Q: The target is a bacterial PRD domain-containing protein: MNLETRLEILHSSSVIDTDTKDIMVKIINMFKDKYNIILTEENASMMVTHISMAIMRVKNNEDIKSIDVAAYQEVLENENYEKVLEIYDDILAISNISFPEDEKKYILVNICVILENI

The starting design is an antibody Fv: VH: EVQLVQSGAEVKKPGESLKISCKGSGYFTTIYAIGWVRQMPGKGLEWMGIIYHRLTNIRYSPSFQGQVTISADKSITTAYLQWSSLKASDTAMYYCARAKVVLGLIRYDLWGQGTLVTVSS VL: DIVMTQTPLSSPVTLGQPASISCRSSQSLLNIDRIYMLSWLQQRPGQPPRLLIYENMFRHSGVPDRFSGSGAGTDFTLKISRVEAEDVGVYYCMQLLELPYTFGGGTKVEIK

Structure prediction before any mutation:
Amino acid sequence: MNLETRLEILHSSSVIDTDTKDIMVKIINMFKDKYNIILTEENASMMVTHISMAIMRVKNNEDIKSIDVAAYQEVLENENYEKVLEIYDDILAISNISFPEDEKKYILVNICVILENI
Amino acid sequence: EVQLVQSGAEVKKPGESLKISCKGSGYFTTIYAIGWVRQMPGKGLEWMGIIYHRLTNIRYSPSFQGQVTISADKSITTAYLQWSSLKASDTAMYYCARAKVVLGLIRYDLWGQGTLVTVSS
Amino acid sequence: DIVMTQTPLSSPVTLGQPASISCRSSQSLLNIDRIYMLSWLQQRPGQPPRLLIYENMFRHSGVPDRFSGSGAGTDFTLKISRVEAEDVGVYYCMQLLELPYTFGGGTKVEIK
Repeated sequence: MNLETRLEILHSSSVIDTDTKDIMVKIINMFKDKYNIILTEENASMMVTHISMAIMRVKNNEDIKSIDVAAYQEVLENENYEKVLEIYDDILAISNISFPEDEKKYILVNICVILENI
Repeated sequence: EVQLVQSGAEVKKPGESLKISCKGSGYFTTIYAIGWVRQMPGKGLEWMGIIYHRLTNIRYSPSFQGQVTISADKSITTAYLQWSSLKASDTAMYYCARAKVVLGLIRYDLWGQGTLVTVSS
Repeated sequence: DIVMTQTPLSSPVTLGQPASISCRSSQSLLNIDRIYMLSWLQQRPGQPPRLLIYENMFRHSGVPDRFSGSGAGTDFTLKISRVEAEDVGVYYCMQLLELPYTFGGGTKVEIK
């Protein structure tokens, strides 16, 4: 199973729209092209799914439960914090989505997990 | 290949203490946690608890809260399960398992070989 | 606690024939990202459990494609399209939505 197959399943089941699928492909490519990070099902299935759903929630004006404080503390204590924010800004630029603060926190945690696994 | 290697089988008497271990042979990161699972002879699996990478976050099944202690070394390369006073009913196979965890997404993707604990007079 | 109920308790199957194992949860296992937090585990005789399927439908690395997971809401199914001798063992569903995590009671697959 790979990330492309994951996105096809989400799209074919109408969980995400075509625009969201295309945005996620661009984000995956950005990690490779700018950061030399190859995203796979093993290392990034959780981030890819979460960002896809965050985009859909914003489009549908849906809220998300506030992140657990302990989980977000890992972002604040991450030695790569500046890089995490840089990657987040690149995701914003690609998606052209204004994420609410609660969505931003979840996305930052997911980016931290990617950087911890390389 | 990453593996979880558990300490060897134990034969103990009621009232004795015991600490068994689960050691990762690979790299553990902030997305991994170690869970413990009991399997009584001829029975199914029971989730006992989990210890996360940060070591300050330990969660127990209510059935096991106060009955065992879960701990790990600072790098979470070795996790421990311990009893202060064993009972005959603690006779079981104990598995450790690695959980990949991100924000409510969790899966147990690697299991140790198990540690058989026998408690008898 | 979320109760997980598996049926059947035992599934004797002729080699090469399909097997189907059901798991029902006491509440929906859908998380905030619209993923069903259900795993299927296999325990061969004398061996530790091993992950087969995560998130209801995704096969873990190294798991043969004769294993598939499906379902929605509270009802989930593991299918083995053609049972092989190495598939003998006990299969467990496990919910991973909320603490305490819980297992189904197990389904023994055996060759008749």

How does it sit?

A: All structures and outcomes here are computed predictions, not measurements. Numbering runs sequentially along each chain. Heavy-chain CDR-H1 meets the target helix carrying Val113 and Asn117, while CDR-H3 covers target Met46, Ile67 and Tyr106. Light-chain CDR-L1 faces target His50, Met53 and Arg57, and CDR-L2 lies by target Arg6 and Ile9.

Q: Does changing heavy-chain threonine 30 to methionine make a tighter or looser binder?

A: Tighter, by prediction. Threonine only grazes target Glu116, whereas methionine rests against target Glu74, Cys112 and Glu116, probably thanks to its longer, flexible side chain. Heavy-chain His53 also gains a hydrogen bond to target Glu74. This mutant becomes the working design.

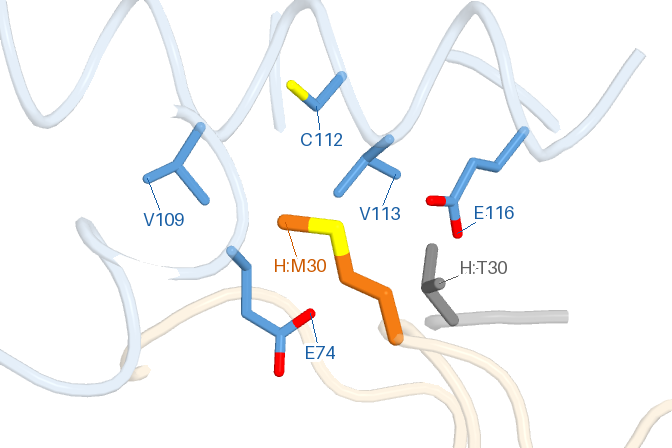
Heavy-chain threonine 30 (gray) to methionine (orange), with target Glu74, Val109, Cys112, Val113 and Glu116 in blue. In every panel, a dashed line is a polar contact in that particular model; the discussion ignores those that don't recur across predictions.

Q: Is binding stronger or weaker with heavy-chain glycine 104 to aspartate?

A: Stronger in the model, so the substitution stays. Neither residue at this CDR-H3 position holds a consistent target contact. Heavy-chain Arg54 gains packing against target Glu74, but the contacts offer no direct explanation.

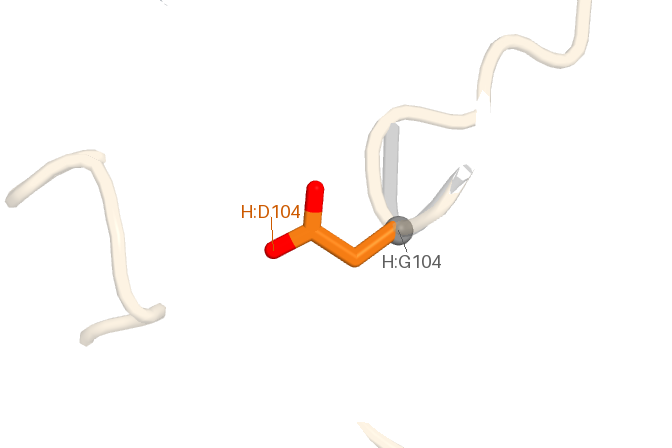
Heavy-chain glycine 104 to aspartate, with no target residue close enough to draw.

Q: What happens with heavy-chain methionine 30 to aspartate?

A: Predicted binding weakens. Methionine lies against target Val113 and Glu116, while aspartate finds no lasting contact. A short, negative side chain probably suits this partly nonpolar, partly acidic patch poorly.

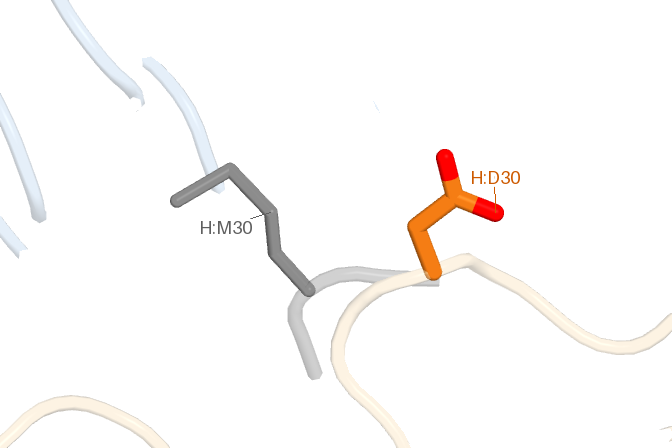
Heavy-chain methionine 30 to aspartate, with the old binder overlaid on the new pose.

Q: Is the heavy-chain tyrosine 32 to phenylalanine mutant tighter or looser than the working design?

A: Neither; computed affinity is similar. This CDR-H1 tyrosine just brushes target Asn117, and phenylalanine has no regular partner, so the hydroxyl seems to add little. Tyrosine stays.

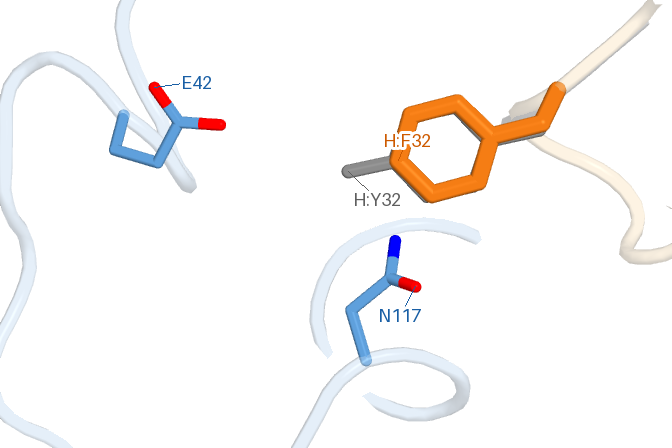
Heavy-chain tyrosine 32 to phenylalanine, near target Glu42 and Asn117.

Q: Stronger or weaker for heavy-chain valine 101 to phenylalanine?

A: About equal, as modelled. Both side chains merely skim target Met46 from CDR-H3, so the extra bulk adds no packing and is not kept.

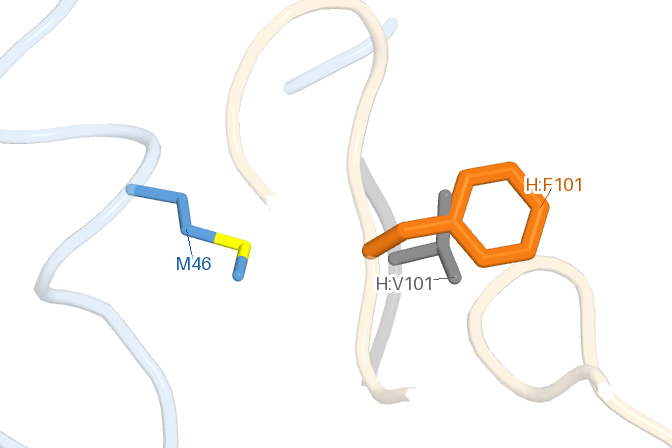
Heavy-chain valine 101 to phenylalanine, beside target Met46.

Q: What does light-chain aspartate 33 to tyrosine do?

A: Predicted binding becomes far weaker. In CDR-L1, aspartate hydrogen-bonds to target His50, nestles against His50 and Met53, and forms a salt bridge with Arg57. Tyrosine retains the hydrogen bond and Met53 contact but loses the rest, suggesting that a compact negative charge matters here.

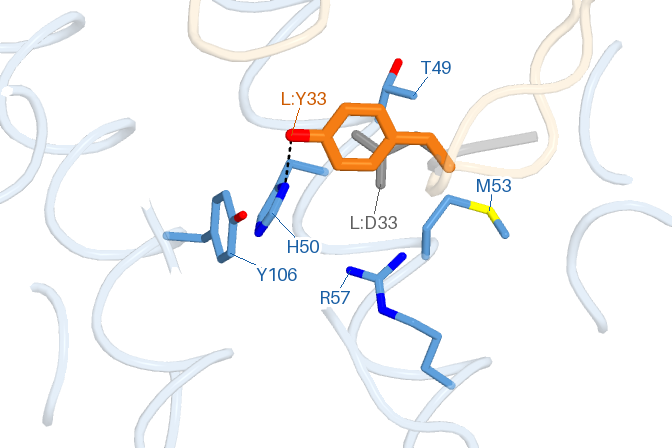
Light-chain aspartate 33 to tyrosine, with target His50, Met53 and Arg57.

Q: Take heavy-chain isoleucine 31 to phenylalanine, heavy-chain valine 101 to leucine and light-chain phenylalanine 58 to glutamate together. Tighter or looser?

A: Much looser, by prediction. Beforehand, the isoleucine contacts target Val113, the valine grazes target Met46, and the phenylalanine covers target Met1, Arg6 and Ile9. The mutant cannot be placed reliably, so its contacts are unknown and no single substitution can be blamed.

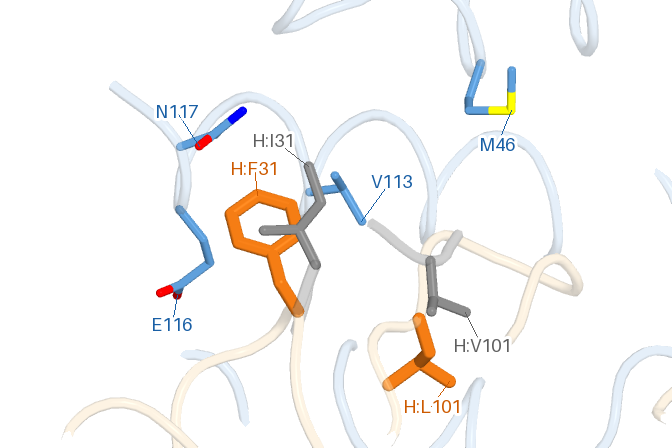
Heavy-chain isoleucine 31 to phenylalanine and valine 101 to leucine, with target Met46, Val113, Glu116 and Asn117.

Q: Is binding stronger or weaker with heavy-chain methionine 30 to tyrosine, leucine 103 to isoleucine and isoleucine 106 to tryptophan?

A: Weaker in the model. Tyrosine only brushes target Glu116, giving up methionine's packing, and position 103 loses target Val109. Tryptophan adds packing against target Met46, but heavy-chain Arg107 loses its hydrogen bond to target Ser45. The effects cannot be separated, and none of the three is kept.

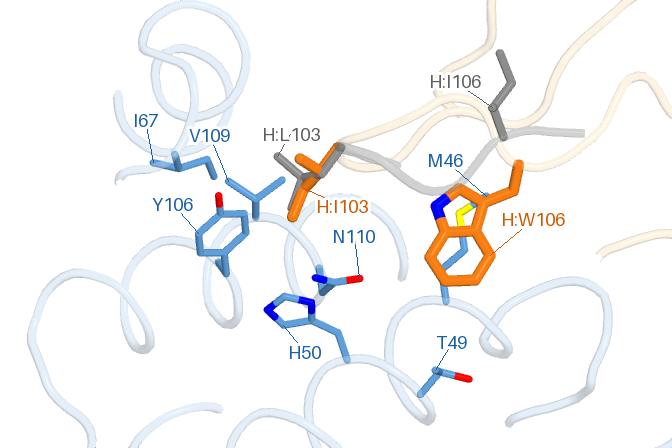
Heavy-chain leucine 103 to isoleucine and isoleucine 106 to tryptophan, with target Met46, Ile67, Tyr106 and Val109.

Q: What if we change light-chain methionine 57 to valine?

A: Predicted binding improves, and valine joins the working design. Methionine in CDR-L2 leans on target Ile9, whereas valine only skims target Met1 and Ile9, so the contacts do not explain the gain.

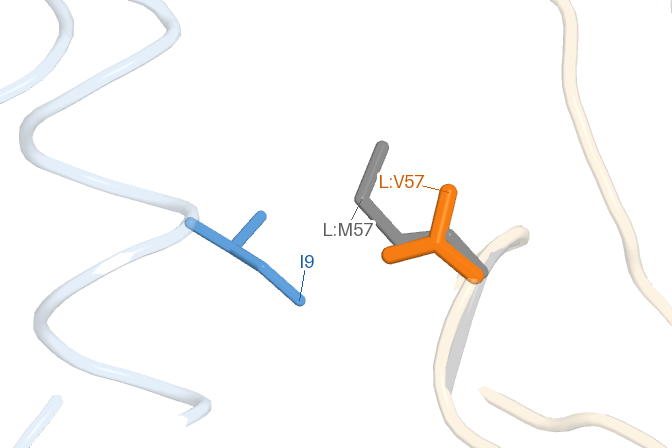
Light-chain methionine 57 to valine, beside target Ile9.

Q: Tighter or looser with heavy-chain isoleucine 31 to glycine, lysine 100 to phenylalanine and leucine 103 to valine?

A: Tighter, as computed, and all three carry forward. Phenylalanine gives up lysine's hydrogen bond to the target Glu42 backbone but spans target Met46 and Val113. Glycine largely releases Val113, and valine keeps target Ile67 and Tyr106 while losing Val109. Heavy-chain Thr29, Met30 and Tyr32 gain contacts with target Asn117. Perhaps CDR-H1 settles closer while the ring covers nonpolar surface, though no substitution earns the credit alone.

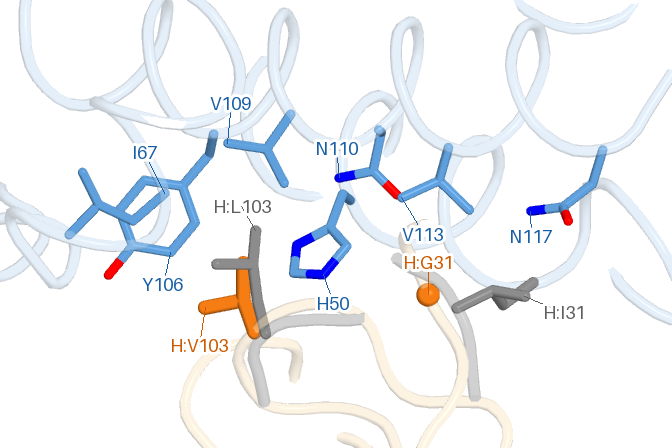
Heavy-chain leucine 103 to valine and isoleucine 31 to glycine, with target Ile67, Tyr106, Val113 and Asn117.

Q: Does heavy-chain methionine 30 to valine strengthen or weaken binding?

A: It weakens predicted binding. Methionine now reaches target Glu74, Val109, Cys112, Val113 and Glu116. Valine preserves the backbone hydrogen bond to target Asn117 but misses Val109 and Cys112, presumably being too short.

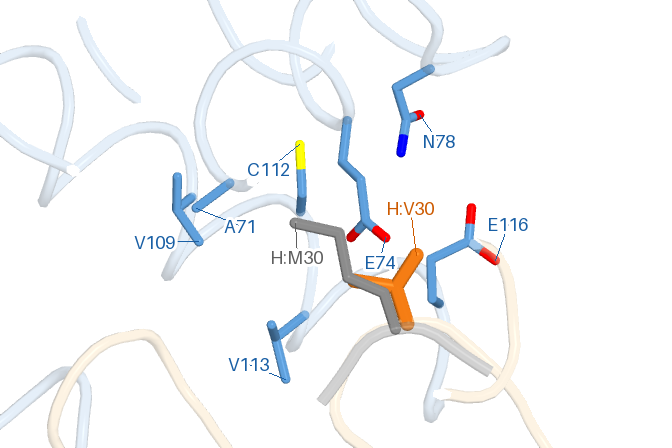
Heavy-chain methionine 30 to valine, with target Glu74, Val109, Cys112 and Val113.

Q: And what happens with heavy-chain methionine 30 to arginine?

A: Modelled binding gets weaker. Arginine forms a salt bridge with target Glu74 but leaves target Val109, Cys112 and Val113. The charge pair apparently cannot replace that nonpolar packing, so methionine stays.

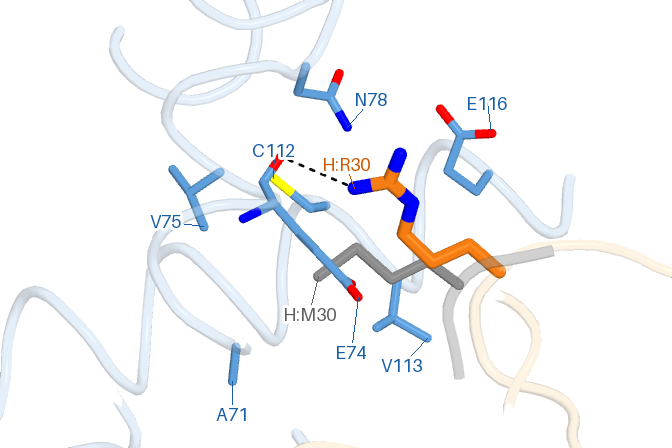
Heavy-chain methionine 30 to arginine, with target Glu74, Cys112, Val113 and Glu116.

Q: Is a mutant combining heavy-chain histidine 53 to proline, valine 103 to leucine and isoleucine 106 to leucine tighter or looser?

A: Looser, by prediction. Proline in CDR-H2 loses histidine's hydrogen bond and packing with target Glu74, and heavy-chain Arg54 trades a salt bridge with target Glu77 for one with Glu116. Position 103 regains target Val109, while position 106 still grazes target Met46. Losing the histidine is a plausible cause, but it is not isolated.

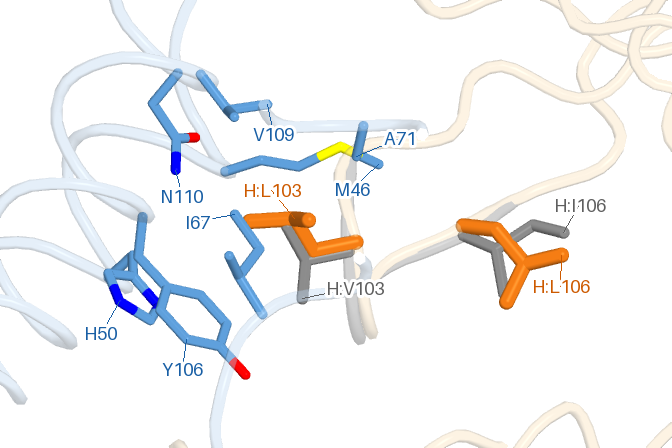
Heavy-chain valine 103 to leucine and isoleucine 106 to leucine, with target Met46, Ile67, Tyr106 and Val109.

Q: Stronger or weaker for light-chain tyrosine 54 to leucine?

A: Weaker, as computed. This framework tyrosine lies against target Glu41 and hydrogen-bonds to it. Leucine, lacking the ring and hydroxyl, only brushes target Arg6. Contacts elsewhere with target Met1, Val15 and Thr49 also lapse, suggesting that tyrosine helps seat the binder.

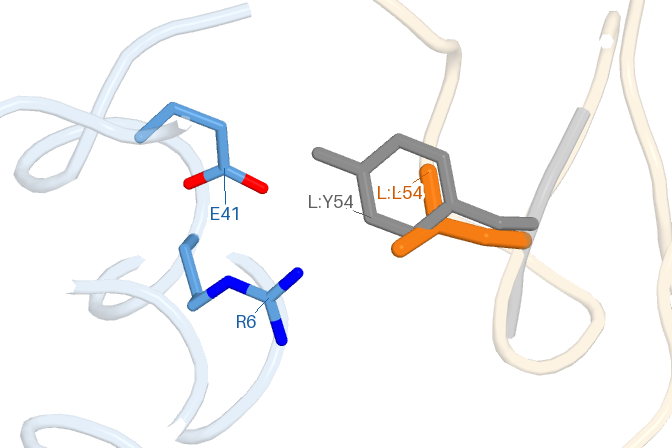
Light-chain tyrosine 54 to leucine, near target Arg6 and Glu41.

Q: What comes of heavy-chain glycine 31 to tyrosine?

A: Predicted binding falls sharply. Glycine hardly meets target Val113, while tyrosine presses against Cys112, Val113 and Glu116. However, heavy-chain Met30 loses target Cys112 and Val113, and heavy-chain Thr29 loses its hydrogen bond to target Asn117. The ring seems to crowd out its neighbours.

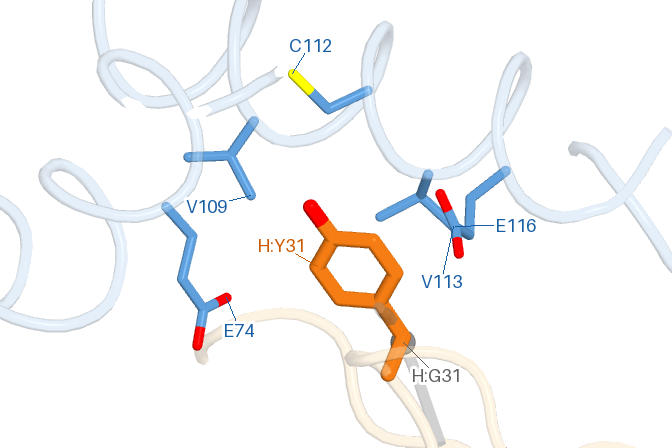
Heavy-chain glycine 31 to tyrosine, with target Cys112, Val113 and Glu116.

Q: Does heavy-chain leucine 105 to methionine bind more tightly or loosely?

A: Neither; expected affinity roughly matches the working design, which keeps leucine. Leucine contacts target Met46 and Thr49, methionine only Met46, and heavy-chain Val103 picks up target Val109. Either nonpolar side chain appears adequate here in CDR-H3.

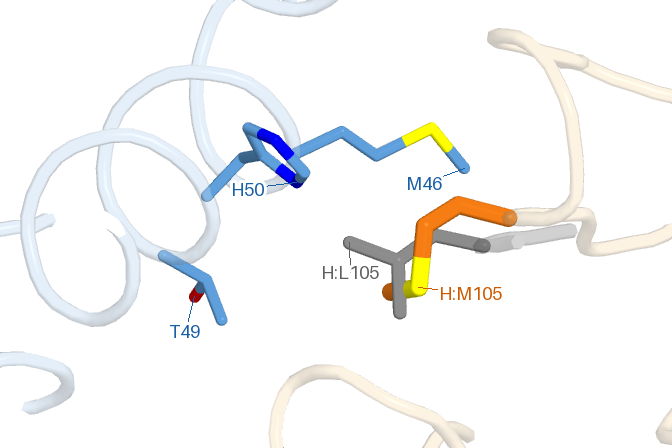
Heavy-chain leucine 105 to methionine, with target Met46, Thr49 and His50.

Q: Stronger or weaker with heavy-chain tyrosine 32 to arginine?

A: About equal in the model, so tyrosine remains. It rests on target Asn117, which arginine scarcely reaches, implying that this contact contributes little.

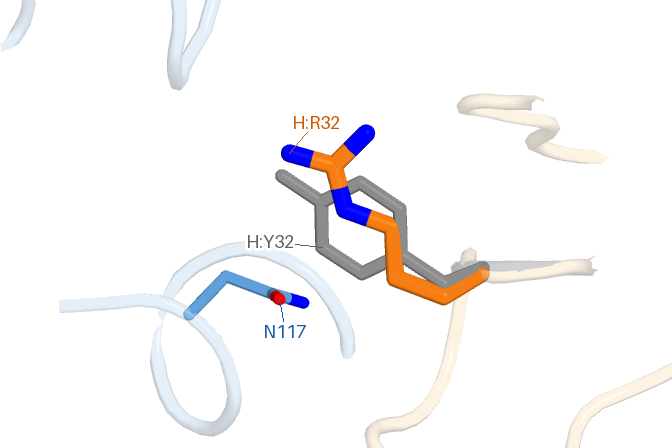
Heavy-chain tyrosine 32 to arginine, beside target Asn117.

Q: Which design comes out best overall?

A: The one with heavy-chain Met30, Gly31, Phe100, Val103 and Asp104, plus light-chain Val57. It is predicted to bind far better than the start, with a confidently modelled interface.

Its sequence is: VH: EVQLVQSGAEVKKPGESLKISCKGSGYFTMGYAIGWVRQMPGKGLEWMGIIYHRLTNIRYSPSFQGQVTISADKSITTAYLQWSSLKASDTAMYYCARAFVVVDLIRYDLWGQGTLVTVSS VL: DIVMTQTPLSSPVTLGQPASISCRSSQSLLNIDRIYMLSWLQQRPGQPPRLLIYENVFRHSGVPDRFSGSGAGTDFTLKISRVEAEDVGVYYCMQLLELPYTFGGGTKVEIK

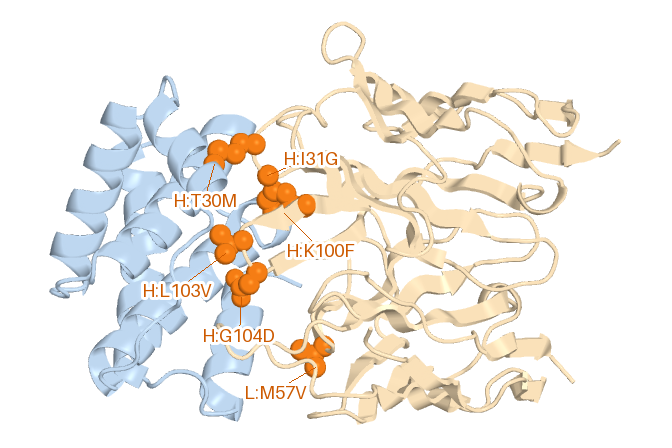
The final complex, with the target pale blue, the binder pale orange and side chains that differ from the start as orange spheres.

Q: What does this target want from a binder?

A: The predictions favor a long, flexible, nonpolar side chain at heavy-chain 30, reaching target Val109, Cys112 and Val113, with room left beside it at heavy-chain 31. In the best design, nonpolar heavy-chain Phe100, Val102, Val103 and Leu105 cover target Met46, Ile67 and Tyr106. Around them, heavy-chain His53 and Arg54 engage target Glu74, and heavy-chain Asp104 now hydrogen-bonds to target His50. The predictions also favor light-chain Asp33, a small acid facing target His50 and Arg57, and light-chain Tyr54, an aromatic hydrogen-bond donor to target Glu41. Valine is preferred to methionine at light-chain 57, for unclear reasons.

Heavy-chain 32, 101 and 105 tolerate the single substitutions tried. The changes to avoid are short or charged residues at heavy-chain 30, a bulky ring at heavy-chain 31, and loss of the acid at light-chain 33 or the tyrosine at light-chain 54.